Client: The target is a DUF4878 domain-containing protein from Bacillus, possibly just one domain of it: MGKLSKKKYGVLTCMVFALGISGCGVEKKKEDENAKAKKEVEKVISDQVKAFNQKDTDAYMKTYSKDIFVYDAIKEENENLLDEYDVKITIDRMKVLSINDKYATIEAKTTAKNKDKSVEYTDNVVKTRFVLEKEKDKWVITSQGMLTAETLDGESLLKERTKKES

The starting design is an 88-residue minibinder: MSREAEQLKKIIEQIKKKGFSPSIGYNLENLFPEIFDPPSEPPPLADDKEYRKLVRAKLLAVLDNLDPDDPDVKELRKEVEELFKDLD

Consultant: Every structure and binding outcome here is a computed prediction, not a measurement.

Client: What happens to affinity for the target when N30D is introduced into the binder?

Consultant: Predicted affinity falls. N30, in the binder's second helix, hydrogen-bonds to the backbone of target Q144. With aspartate, no reliable pose emerges. Losing the amide's hydrogen-bond donor could be the cause, but that is only an inference. The starting design remains the running best.

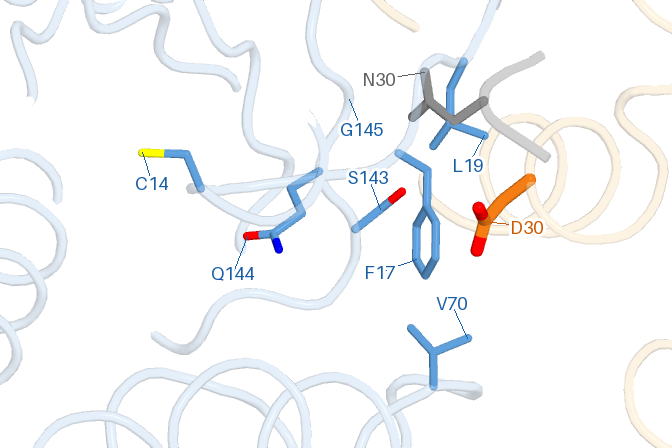
N30D near target S143, Q144 and G145, with the old side chain gray, the new one orange and target residues blue. In every panel, a dashed line is a polar contact in that particular model; the text follows the consensus of the predictions, so the two can differ.

Client: How's binding affected by E4A with L45I?

Consultant: Negatively, the predictions say, so neither is kept. Position 4, in the first helix, makes no lasting contact either way. Loop residue L45 rests against target S98, I99, N100 and Y103; isoleucine misses Y103, and the pose shifts. Its different branching may fit less well, though the substitutions aren't tested separately.

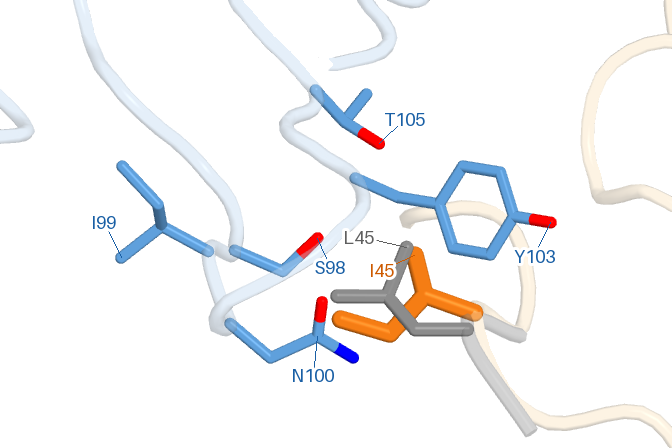
L45I beside target S98, I99, N100 and Y103.

Client: Would the Y26Q variant bind the target less well than the running best?

Consultant: No, it is predicted to bind better, and it becomes the running best. The tyrosine, in the second helix, lies across target R129, V131 and S143 to G145. Glutamine gives up that packing but keeps a hydrogen bond to the R129 backbone and adds one to S143. The pose shifts, and binder K18 gains a salt bridge to target D67. A slimmer polar side chain apparently suits this spot.

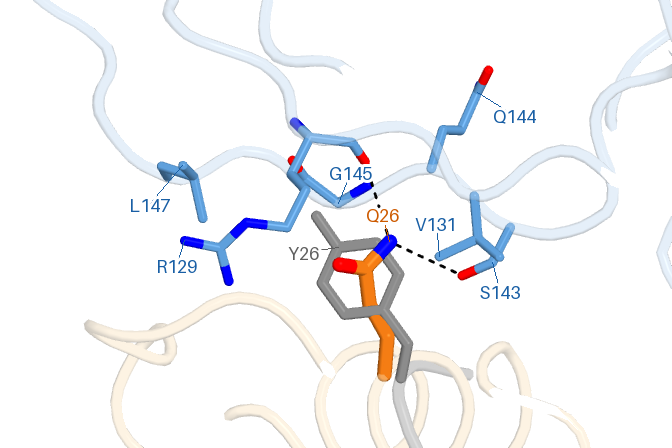
Y26Q among target R129, V131, S143 and G145.

Client: What happens to affinity when I35L and P38Y go in together?

Consultant: Predicted affinity rises, and both are carried forward. Neither loop position had a lasting contact, and L35 still has none. Y38, however, reaches target M146 and L147, while binder Q26 gains a hydrogen bond to target R129. A ring covering hydrophobic side chains is the likelier explanation, though this round doesn't isolate it.

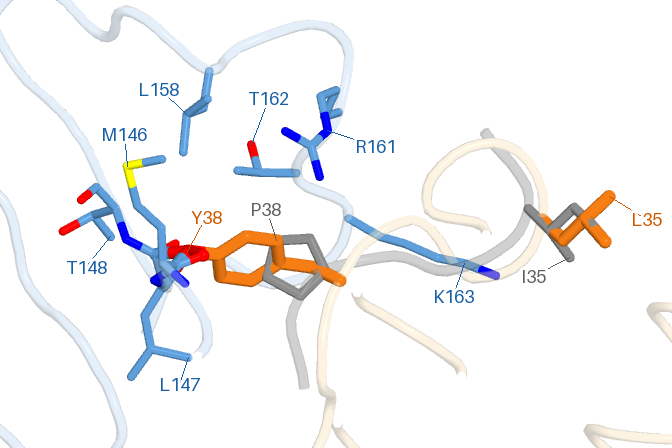
P38Y and I35L near target M146 and L147.

Client: How's binding affected by L45N?

Consultant: Very negatively, in the model. Asparagine loses leucine's whole patch, target S98 to N100 and Y103. The pose shifts, and binder P42 and P43 come away from target L97 and T105. That suggests the nonpolar leucine anchors this loop, and it stays.

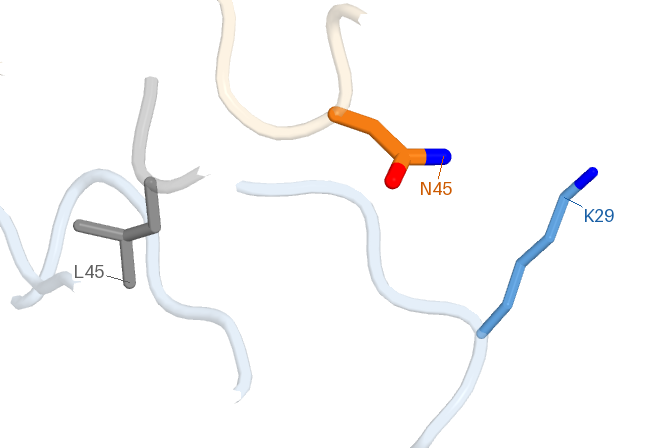
L45N with target K29, the old binder laid onto the new pose.

Client: Would a variant with Q26D and Y38Q bind less well than the running best?

Consultant: Yes, less well by prediction, so both are dropped. D26 forms a salt bridge with target R129 and still bonds to S143, but misses the R129 backbone. Q38 loses target M146 and L147, and in the shifted pose binder N27 loses its bond to S143. The new charge pair seems not to offset those losses.

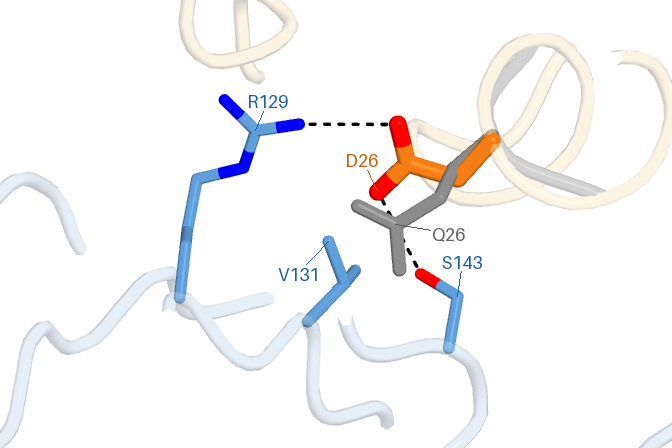
Q26D near target R129, V131 and S143, the old binder laid onto the new pose.

Client: What happens to affinity with Q26G and E41M?

Consultant: Predicted affinity falls sharply, and neither is kept. Glycine has no side chain to bond with target R129 and S143, and it tends to weaken helices. The pose shifts. Loop position 41 only grazes R129 before and after, so position 26 is the stronger suspect.

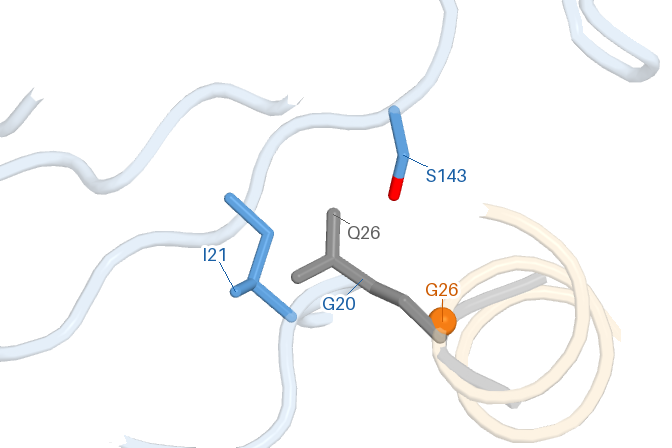
Q26G near target G20, I21 and S143, the old binder laid onto the new pose.

Client: How's binding affected by N27K plus Y38F?

Consultant: Very negatively, according to the prediction, so both are discarded. N27, in the second helix, bonds to target S143, and Y38 covers target M146 and L147. The variant adds a long, charged side chain and removes a hydroxyl, but it yields no trustworthy pose to show which matters.

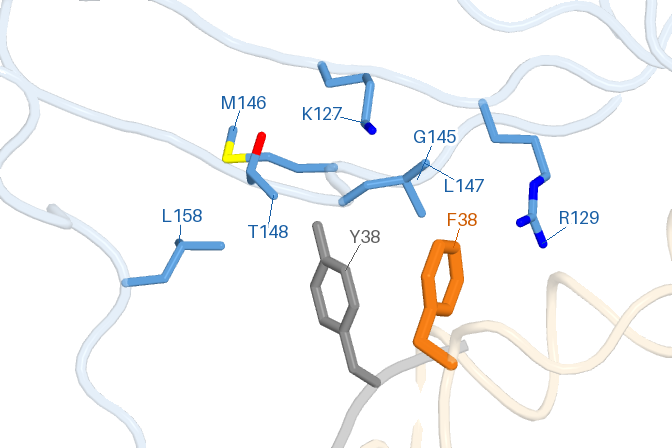
Y38F near target G145, M146 and L147.

Client: Would the E41I variant bind less well than the running best?

Consultant: Yes, it is expected to bind less well, so E41 stays. Both side chains merely brush target R129, so the contacts don't explain the result. Glutamate might offer some longer-range attraction to the arginine.

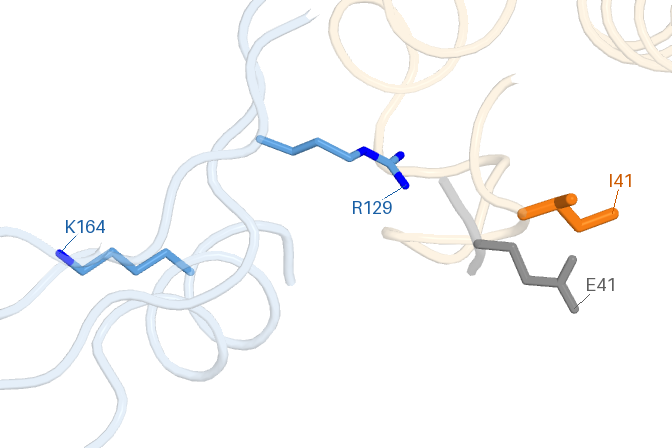
E41I near target R129 and K164.

Client: What happens to affinity when L31R and D37Q are introduced?

Consultant: Computed affinity falls, and both are set aside. Position 31, in the second helix, lies against target F69 as either leucine or arginine. Loop position 37 loses only a glancing touch with target T162, and binder E29 gains a backbone bond to target R161. The contacts give no clear cause, though F69 may prefer an uncharged neighbour.

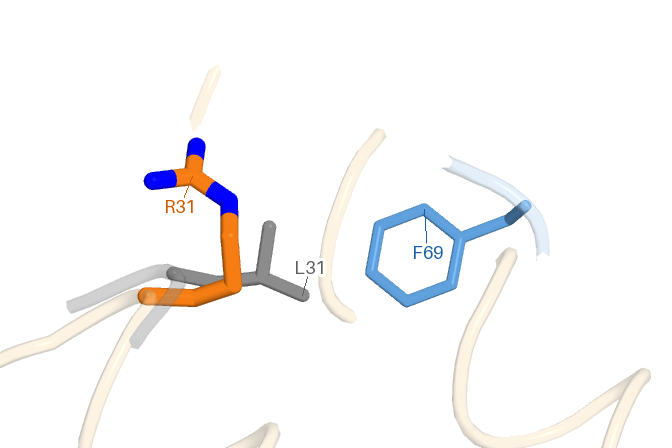
L31R beside target F69.

Client: How's binding affected by Y38W together with P39V?

Consultant: Negatively, as modelled, so neither is retained. Y38 meets target M146 and L147, and P39 meets L147; neither replacement keeps a lasting contact. Tryptophan may be too bulky, or valine may reshape the loop. Hydrophobic character alone doesn't seem to be enough.

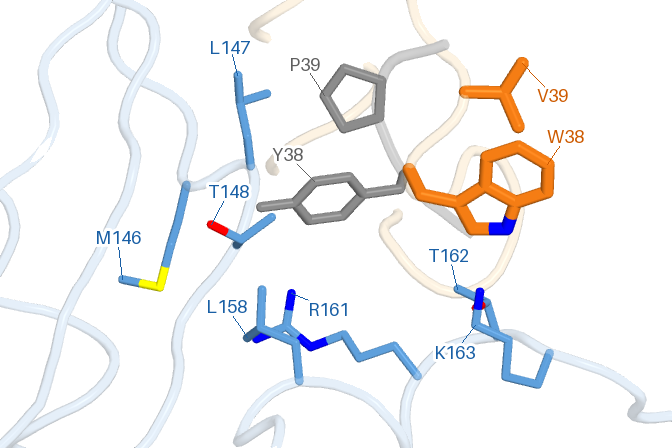
Y38W and P39V near target M146, L147 and R161.

Client: Would a variant with N27Y and D37N bind less well than the running best?

Consultant: No, it is predicted to bind better, and it takes over as the running best. Y27 trades asparagine's bond to target S143 for packing against F69, T142 and S143, plus a bond to the T142 backbone. Binder Q14 also engages F69, although binder K18 loses its salt bridge to D67. N37 has no lasting contact, so the ring bridging the target's loop and strand is the probable, though not isolated, cause.

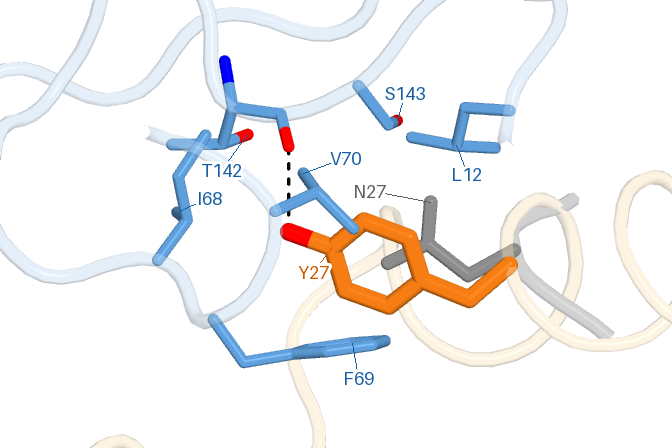
N27Y among target F69, T142 and S143.

Client: What happens to affinity if L45N goes into this new running best?

Consultant: Predicted affinity falls, though less steeply than before. Asparagine again loses target S98 to N100 and Y103, and the pose shifts. Binder F20 and A46 pick up Y103, but apparently can't replace the leucine, which stays.

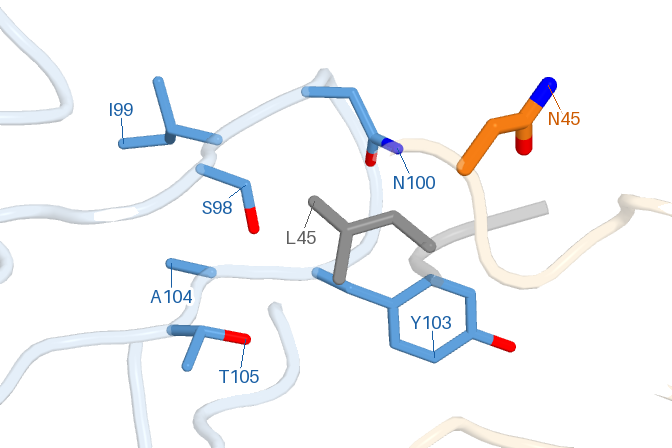
L45N near target S98, I99, N100 and Y103.

Client: How's binding affected by L31F?

Consultant: It isn't, really, in the predictions. Phenylalanine keeps leucine's contact with target F69 and also reaches V70, while binder Q14 gains a bond to the target's D67 backbone. There seems to be room for a larger hydrophobic group but no clear reward. The running best keeps L31.

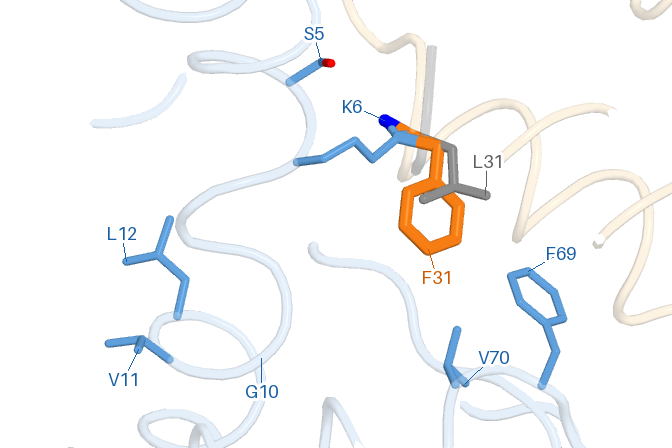
L31F beside target F69 and V70.

Client: Would the Q14L variant bind less well than the running best?

Consultant: Yes, far less well by prediction, so Q14 stays. From the first helix, it nestles against target I68 and F69 and bonds to the F69 backbone. Leucine can't make that bond and only skims D67 and F69. The pose shifts, and binder Q26 loses its packing against target S143 and Q144. The amide probably helps position the binder.

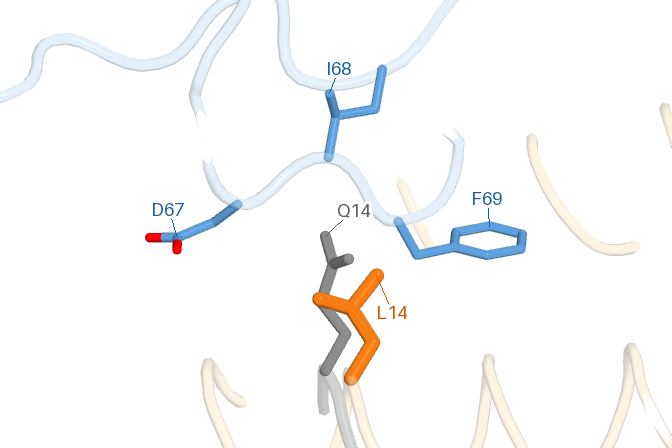
Q14L beside target D67, I68 and F69.

Client: What happens to affinity with Y27Q and E34Q?

Consultant: Predicted affinity drops steeply, and neither is kept. Q27 preserves the bond to the target's T142 backbone but loses the ring's packing against F69, T142 and S143. Binder Q14 lets go of F69 too. Loop position 34 gains only a faint touch with target E165, so the lost ring probably matters more.

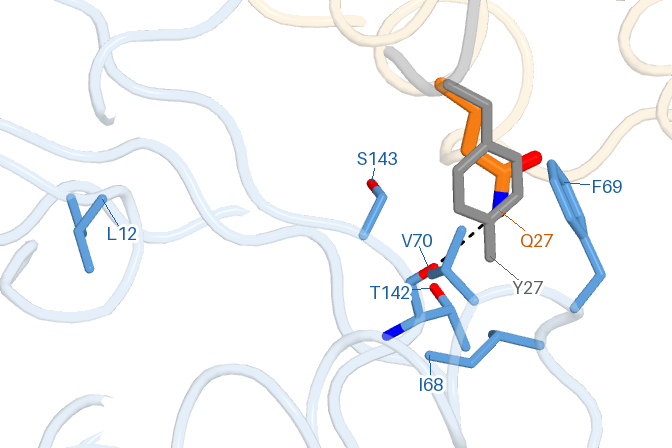
Y27Q near target F69, T142 and S143.

Client: How's binding affected by P39S?

Consultant: Positively, the model says, and it is carried forward. In the running best, P39 only grazes target L147. S39 bonds to target R129 through its backbone, while binder S40 gives up its bonds to that arginine. Binder Y38, P42 and E29 gain contacts with target G145, T105 and R161, respectively. Replacing rigid proline may let the loop settle more closely, though the earlier variant containing P39V shows that removing it is no guarantee.

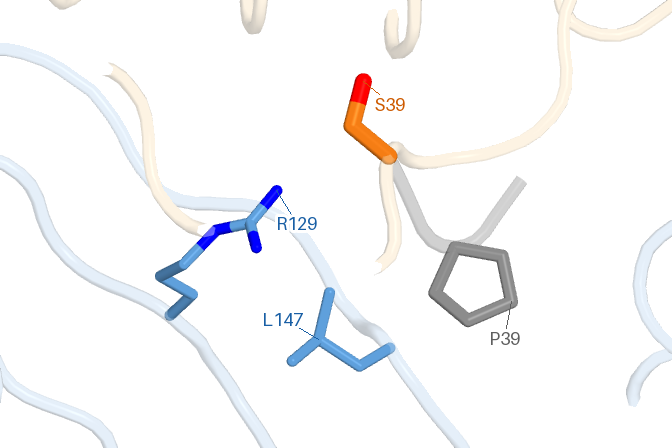
P39S near target R129 and L147.

Client: Which design comes out best overall?

Consultant: That one, carrying Y26Q, N27Y, I35L, D37N, P38Y and P39S. It is predicted to bind far better than the start, with a confidently modelled interface. Its sequence is: MSREAEQLKKIIEQIKKKGFSPSIGQYLENLFPELFNYSSEPPPLADDKEYRKLVRAKLLAVLDNLDPDDPDVKELRKEVEELFKDLD

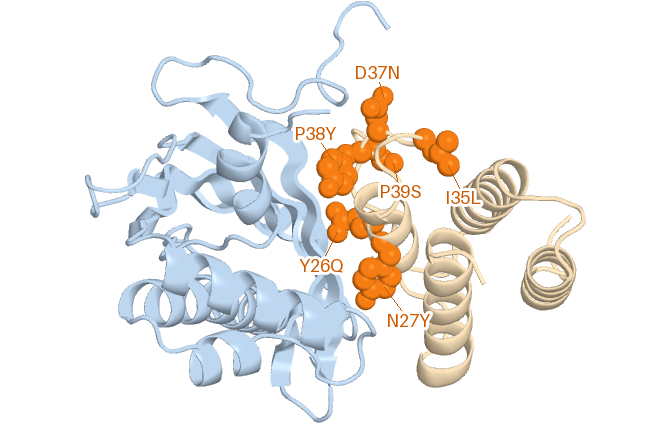
The final complex, with the target pale blue, the binder pale orange and side chains that differ from the start as orange spheres.

Client: So what does this target want from a binder?

Consultant: The predictions favor surrounding target F69 with binder Q14, whose amide bonds to the backbone, an aromatic Y27, and leucine or phenylalanine at 31. Along the target's strands, they favor neutral polar groups: Q26 for R129 and S143, and N30 for the Q144 backbone. Binder S23 bonds to target T142 and S143, and binder K18 pairs with target E133 and E135, though neither position is varied here.

In the binder's loop, they favor tyrosine at 38 over target M146 and L147, serine at 39 and glutamate at 41 beside R129, and leucine at 45 against the S98 to Y103 patch.

They argue against N30D, Q14L, E41I and L45N, each tested alone. With less certainty, because the substitutions come in pairs, they also disfavor aspartate or glycine at 26, lysine or glutamine at 27, arginine at 31, glutamine, phenylalanine or tryptophan at 38, valine at 39 and isoleucine at 45.